The binder, an antibody Fv, covered a patch of β-strands and adjoining loops on an Ig-like domain-containing protein from Nonomuraea. The patch combined aliphatic strand residues with neighbouring tryptophan and tyrosine rings and several polar groups. None of these binders was made or assayed, and all structures and binding effects are computed.

Target sequence: MVGWCIAVLGAAMLAAPSTQAAGGYICVTGEFSQGRVSAENCAGNGLRDVTVIIWYGDAGTYTCRNATFYPLASHLEATGCAV

Starting design: VH: QVQLPESGPRLVKPSETLSLTCSVSGESVSGKNNWWTWIRQHPGKGLEWIGNIYYGGKTDYSPSLKTRLTISIDTSKNQFYLRLNSATAADTAVYYCAREHFDKSAERLTYIGFDVWGQGTTVTVSS VL: DIVMTQSPLSLPVTPGEPASISCRSSQSLLLSFGITPLDWYLQKPGQSPQLLIYLVSNRASGVPDRFSGSGSGTYFTLKISRVEAEDVGVYYCMQSSHTPPTFGQGTKVEIK

Modelled complex:
């Protein structure tokens, strides 16, 4: 059991933890004005130094210093944003 | 069983307004994970994205059509609409409505694409 | 607008043989988080387009596993491992990385 599990998990245990560093959000729609992003139907995580993809509206990829995510509304407010 | 039948006049005279209706059945147009889209196919040619609408009324339009184009939605009728003013022969095409879908779970949003299409309706712009 | 260029434009095939279609974009389609919104659609004769592949390599619901997609950046490929008669039609790639979404010109696959 242990040797068999190690063989199966061997490739998985070599997986790099590449996804933990940058927080980020993908949003169906949003607006960008004066360094602020207000976006709807978002999914993601992170509070600082986040990347935000807005699919429609003010579509683009933004880097933002701060983010507040409202998970019940799926709403994102982010500040210190630039394209 | 989501279906998106298109309807409207099949012949439009030059300079008049091309108007089409997409009737959505099997789900509500008020779904937060979908954009409702118009796409057309010119005779013997490929596909052209026209524009879309989100159920709250936000729209995105093809830059080449934007000045003549209005897309609107009526959530009470579960329909969305295309108006293209000042029609010319270049607007002759098969017009499709389509659903652009995002699969959203608690912590993940995945782009899927145009996963449901109407049957298409041919509009001819001719004198 | 992003130009999507398909090759070949016409692809006569014999049933049971593999087929391959390429799609090139005028700019990179890669977004943050490793997302590449590059889709493939099939329009069978007399039908509306149907989604085959989304995000480069994911098969849509009900699409047989003989269809596979690959690629990155500006170059993408759709492969059919063993063509069947029902696979005839026009195949389109489409990008959604840059507004407006744009389609390739299509590849007509037909039985020779």

Numbering is sequential along each chain and follows no antibody scheme. Binder residues carry the prefix VH or VL, and residues without a prefix belong to the target.

In the starting model, VH surrounded Y56 with W35, N52, D60 and E100 of its own chain, and also made polar contacts with E31, N41 and S74. The target's W55 lay against VH F102, VH Y111 and VL P37, while CDR-L1 covered G24, I26, T51 and I53. Each mutant was built on and compared with the reference, meaning the best design up to that point, initially the starting one.

VH D60E/VH L109F/VL S96Y ranked lower than the reference. In CDR-H2, VH D60 had rested on Y56 and hydrogen-bonded to the G57 backbone. VH L109 in CDR-H3 had lain against I26, and VL S96 in CDR-L3 had grazed W55. All three replacements were larger, so crowding was a possible cause, but the mutant's binding mode was too uncertain to check this.

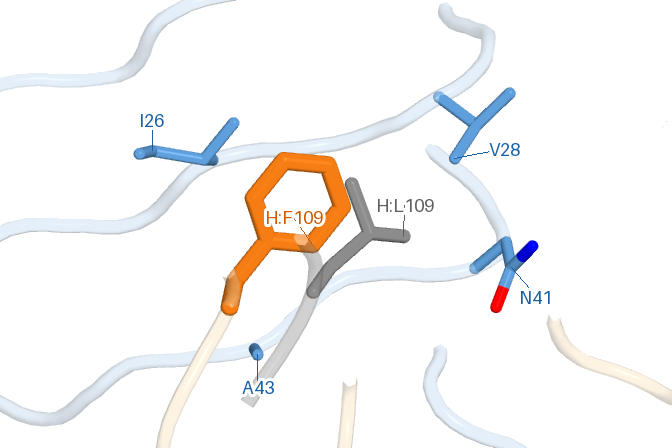
VH L109F near I26, V28, N41 and A43, with the old side chain in gray, the new one in orange and target residues in blue. The close-ups each come from a single predicted structure, whose polar contacts are dashed; the text follows the consensus of the predictions, so the two can differ.

Predicted binding was greatly reduced for VH F102R/VL S96T/VL T99G. The CDR-H3 ring of VH F102 had contacted V28 and W55, whereas the two CDR-L3 residues had met the target only lightly, both at W55 and VL T99 also at A59. A charged arginine would plausibly suit that hydrophobic spot poorly. No reliable complex emerged, however, and the substitutions were not tried separately.

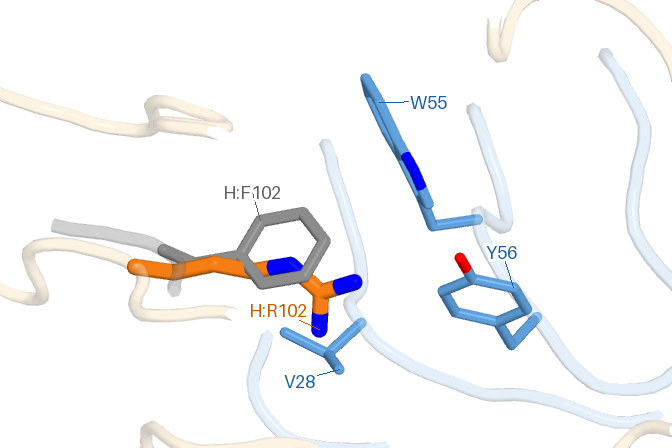
VH F102R beside V28, W55 and Y56, with the mutant overlaid on the reference pose.

VH E100Y, in CDR-H3, underperformed by a wide margin in silico. The glutamate had both leaned on Y56 and hydrogen-bonded to it. The mutant could not be placed on the target with confidence, but a bulky ring probably could not reproduce the fit of a carboxylate beside the tyrosine hydroxyl.

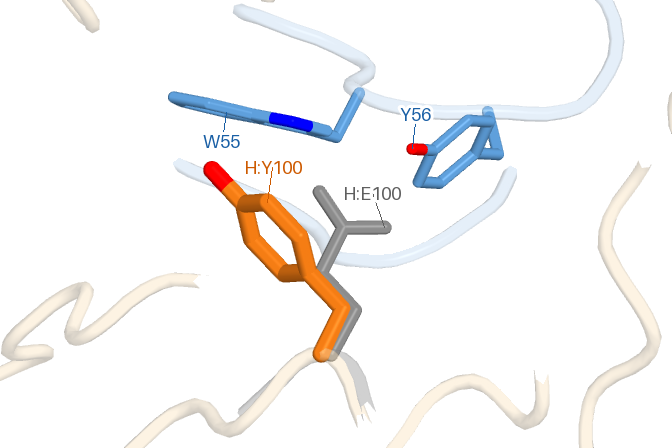
VH E100Y beside W55 and Y56, with the mutant overlaid on the reference pose.

The predicted effect of VH N52S was negative. This CDR-H2 asparagine had also touched Y56 and shared a hydrogen bond with it. Serine is polar but shorter and may have fallen short of the ring, although the model was too uncertain to show its contacts.

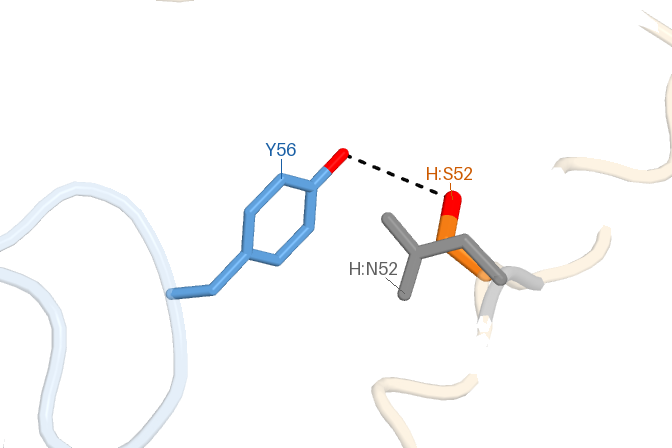
VH N52S next to Y56.

VH N52D/VH Y111F/VL T99D was expected to reduce affinity sharply. It put carboxylates in place of the asparagine at Y56 and the threonine near W55 and A59, and removed the hydroxyl from the CDR-H3 tyrosine lying on W55. Extra negative charge near the already acidic VH D60 and VH E100 may have been unfavorable. Without a dependable pose, no single substitution could be blamed.

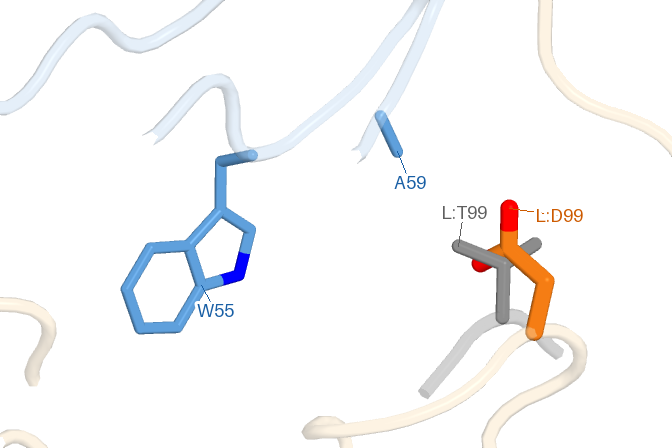
VL T99D near W55 and A59, with the mutant overlaid on the reference pose.

VH N52Y/VH E100V/VH E107D ranked lower. Two hydrogen-bonding partners of Y56 were replaced together, one by a large ring and the other by a side chain unable to form such bonds. VH E107, in CDR-H3, had only brushed A43 and G44. Disruption around Y56 seemed the likelier explanation, but the placement of the Fv was again unresolved.

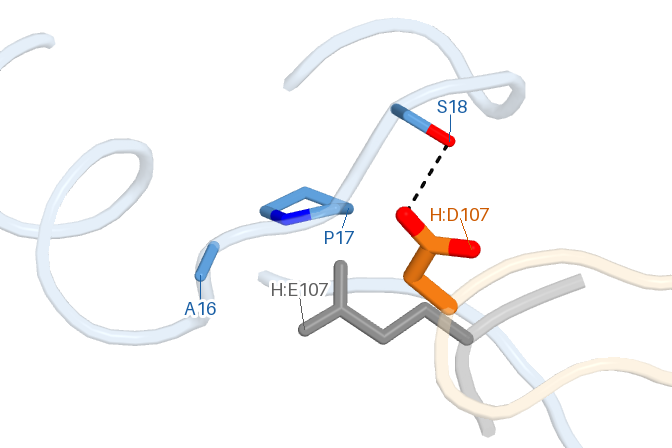
VH E107D with A16, P17 and S18.

With VH D60N, predicted binding was greatly improved. The asparagine kept the aspartate's contact with Y56 and its hydrogen bond to the G57 backbone. Elsewhere, VH Y54 in CDR-H2 settled onto V28 and T29, and VH K104 gained a hydrogen bond to N41. The local contacts alone did not explain the gain, though a neutral amide is generally less costly to bury than a carboxylate of the same size. This mutant became the reference.

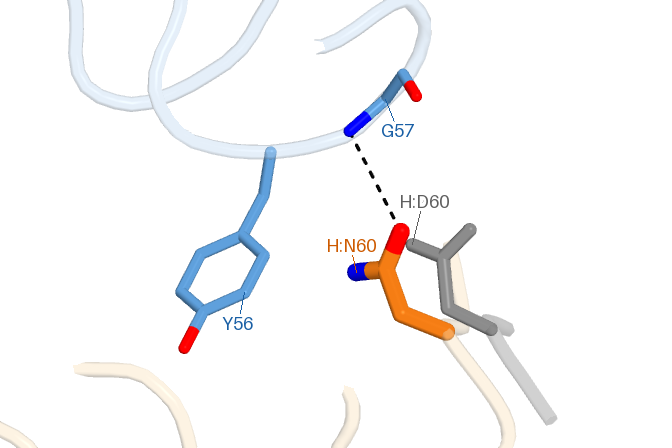
VH D60N beside Y56 and G57.

VH Y54V ranked far lower. Where the tyrosine had covered V28 and T29, valine made no lasting contact with the target. The hydrogen bonds from VH N33 and VH K104 to N41 disappeared, as did a contact between VH L109 and C27, while VL I35 picked up W55. The ring's reach apparently helped to seat the surrounding loops on the strand.

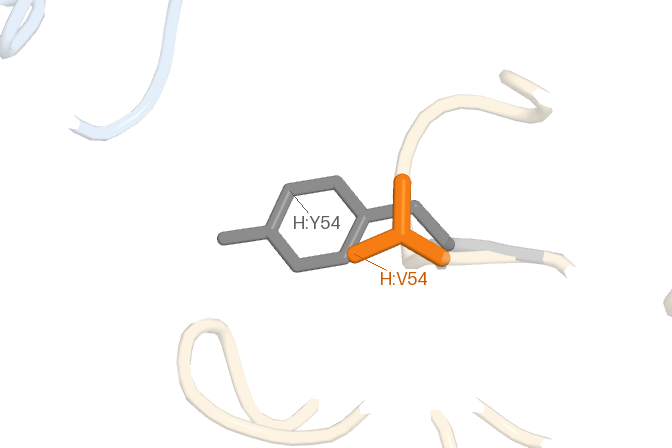
VH Y54V, with the reference binder overlaid on the mutant pose and no target residue near enough to be drawn.

For VH Y111W, the predicted effect was strongly negative. Tryptophan still lay against W55, as the tyrosine had, but the Fv shifted on the target. VH Y54 lost V28, VH K104 lost its hydrogen bond to S74, and VL L31 came away from W55. The larger ring seemed to be accommodated only at the expense of other contacts.

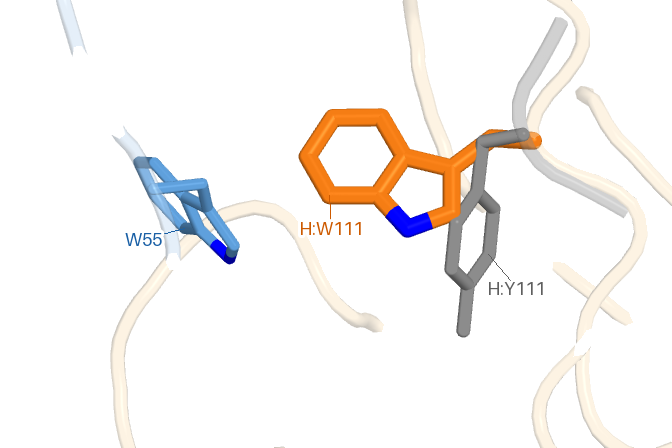
VH Y111W at W55, with the reference binder overlaid on the mutant pose.

VL T99K was expected to enhance affinity. Threonine had only skimmed W55, Y56 and A59. Lysine lay along both aromatic residues and hydrogen-bonded to the W55 backbone, suggesting that a longer side chain filled a gap between CDR-L3 and the target. It was carried forward with VH D60N as the new reference.

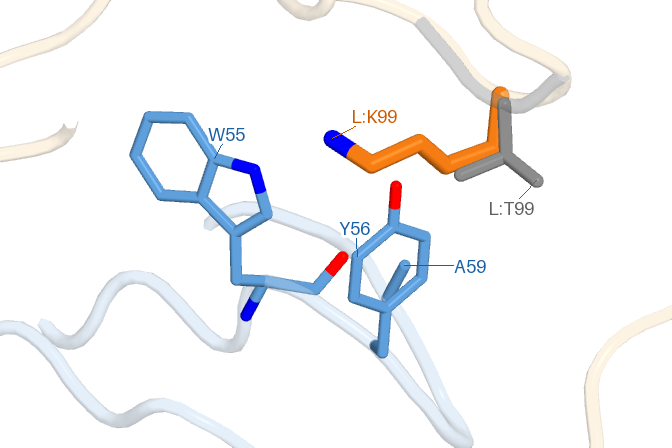
VL T99K among W55, Y56 and A59.

VH Y111K underperformed badly in silico. Lysine kept the tyrosine's contact with W55, but VH Y54 left V28 and T29, and VH W35 in CDR-H1 also left T29. New contacts of VH N52 and VH F102 with Y56, and a restored salt bridge between VH K58 and E31, evidently did not compensate. In this background the lysine may have been poorly tolerated alongside VL K99, another positive charge at W55.

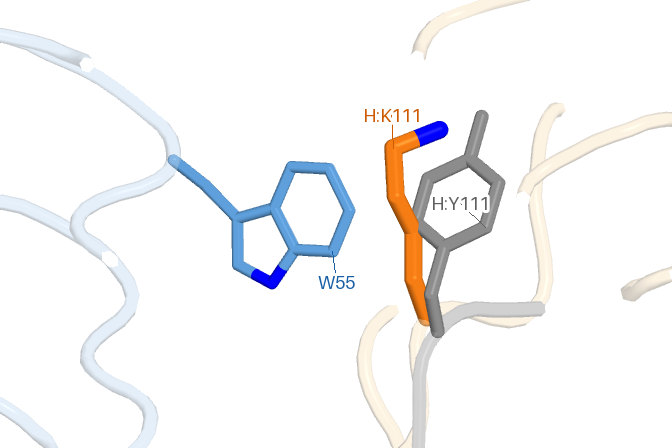
VH Y111K against W55.

VH E100D/VH Y111K/VL K99L outperformed the reference in silico. The shorter aspartate preserved the glutamate's hydrogen bond and packing at Y56, and VH K111 reached both W55 and Y56. VL L99 gave up the lysine's contacts with W55, including the backbone hydrogen bond, and sat on Y56 and A59. VH W35 exchanged packing on V28 for a hydrogen bond to its backbone, VH F102 gained Y56, and the VH K58 salt bridge to E31 formed, while VL S96 lost a hydrogen bond to W55.

The effect of VH Y111K thus depended on its neighbours. Removing the VL lysine may have relieved repulsion, or the shorter acid may have suited VH K111 better, but the two possibilities were not separated. All three substitutions entered the reference.

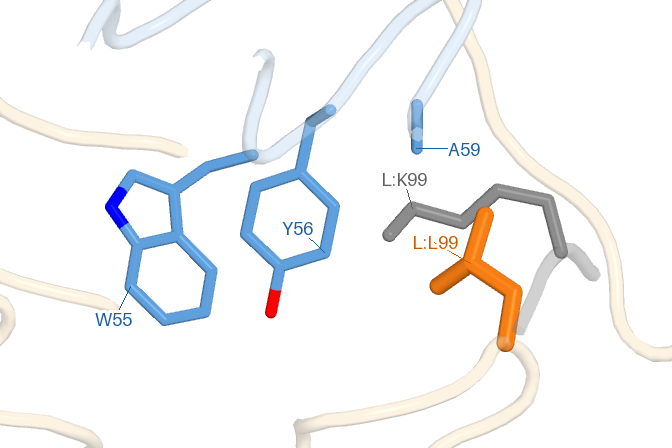
VL K99L among W55, Y56 and A59.

Predicted binding was essentially unchanged by VL Y54F. Neither ring made a persistent target contact from this framework position, so the hydroxyl probably mattered little. The reference kept its tyrosine.

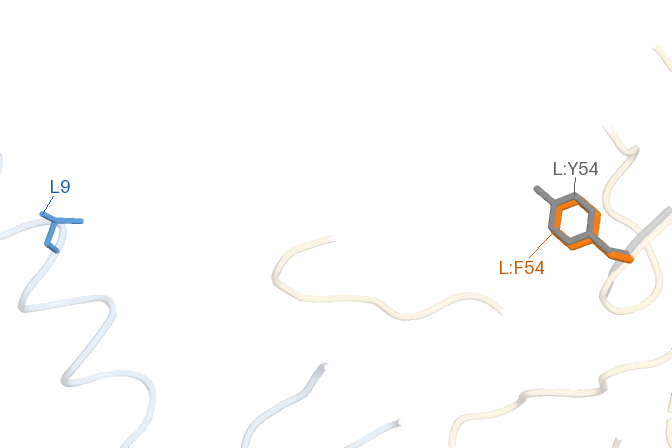
VL Y54F with L9.

VH N60K/VH D100N/VL L55V ranked much lower. It placed a long, charged side chain where asparagine had fitted against Y56 and G57, and neutralized the aspartate bonded to Y56. VL L55, in CDR-L2, had not engaged the target. The two VH substitutions, which made the surroundings of VH K111 more positive, were the likelier causes, though no trustworthy pose was available to confirm this.

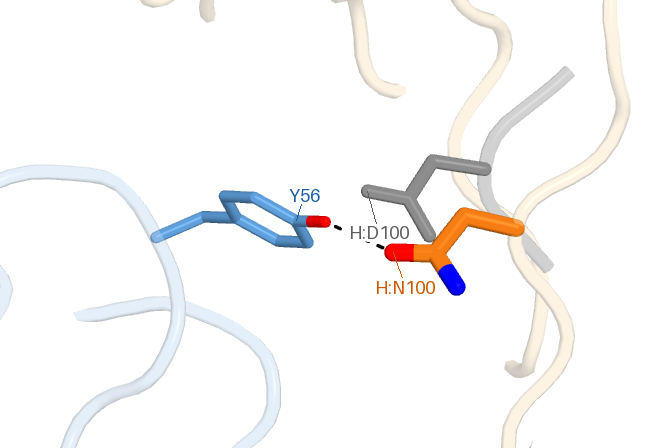
VH D100N next to Y56.

VH F102Y/VL L31F/VL Y54R was expected to reduce affinity substantially. VH Y102 retained V28 and Y56 but lost the phenylalanine's contact with W55. In CDR-L1, VL F31 added I53 to the leucine's contact with W55, and VL R54 stayed off the target like its predecessor. The Fv moved, gaining contacts from VH K104 to S74 and from VL S96 to W55. It lost the VH W35 hydrogen bond and the VH Y54 contact at V28, along with the E31 salt bridge. Added bulk around W55 may have caused the shift, but no substitution was isolated.

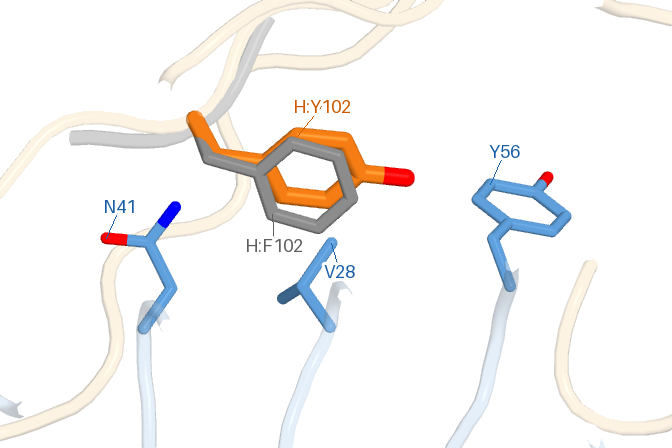
VH F102Y near V28, N41 and Y56, with the reference binder overlaid on the mutant pose.

The predicted effect of VH K104Y was negative. From CDR-H3, the lysine had stretched along N41 and C42 and hydrogen-bonded to the C42 backbone and to S74. Tyrosine merely rested on A43. This polar edge appeared to suit a flexible hydrogen-bond donor better than a rigid ring.

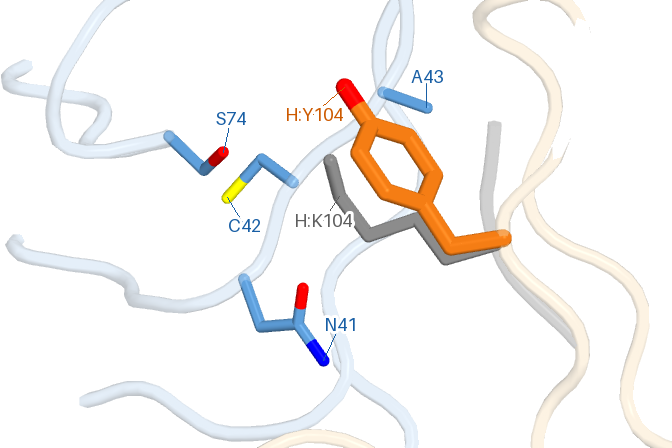
VH K104Y near N41, C42, A43 and S74.

The best design overall was VH D60N/VH E100D/VH Y111K/VL T99L relative to the start. It ranked far higher than the starting design, and its interface was modelled with confidence.

Final design: VH: QVQLPESGPRLVKPSETLSLTCSVSGESVSGKNNWWTWIRQHPGKGLEWIGNIYYGGKTNYSPSLKTRLTISIDTSKNQFYLRLNSATAADTAVYYCARDHFDKSAERLTKIGFDVWGQGTTVTVSS VL: DIVMTQSPLSLPVTPGEPASISCRSSQSLLLSFGITPLDWYLQKPGQSPQLLIYLVSNRASGVPDRFSGSGSGTYFTLKISRVEAEDVGVYYCMQSSHLPPTFGQGTKVEIK

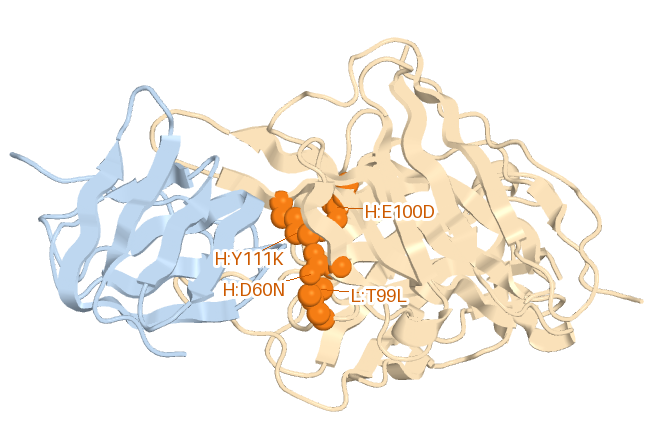
The whole final complex, with the target in pale blue, the binder in pale orange and side chains that differ from the start as orange spheres.

Overall, the predictions favored a close fit around W55 and Y56: asparagine at VH 52 and VH 60, an acid at VH 100, phenylalanine at VH 102, and a side chain at VL 99 long enough to pack on Y56, such as lysine or leucine. Lysine at VH 111 was favored only in the company of VH D100 and VL L99. The V28 and T29 strand called for the reach of VH Y54, and the edge at C42 and S74 for a long donor such as VH K104. The best model also retained VH W35 on that strand, VH K58 at E31, and hydrophobic cover of I26 by VH L109, VL F33 and VL I35, although none of these was varied alone. The predictions argued against larger rings at VH 100 and VH 111, shortening VH 52 or VH 54, a ring at VH 104, and pairing lysines at VH 111 and VL 99.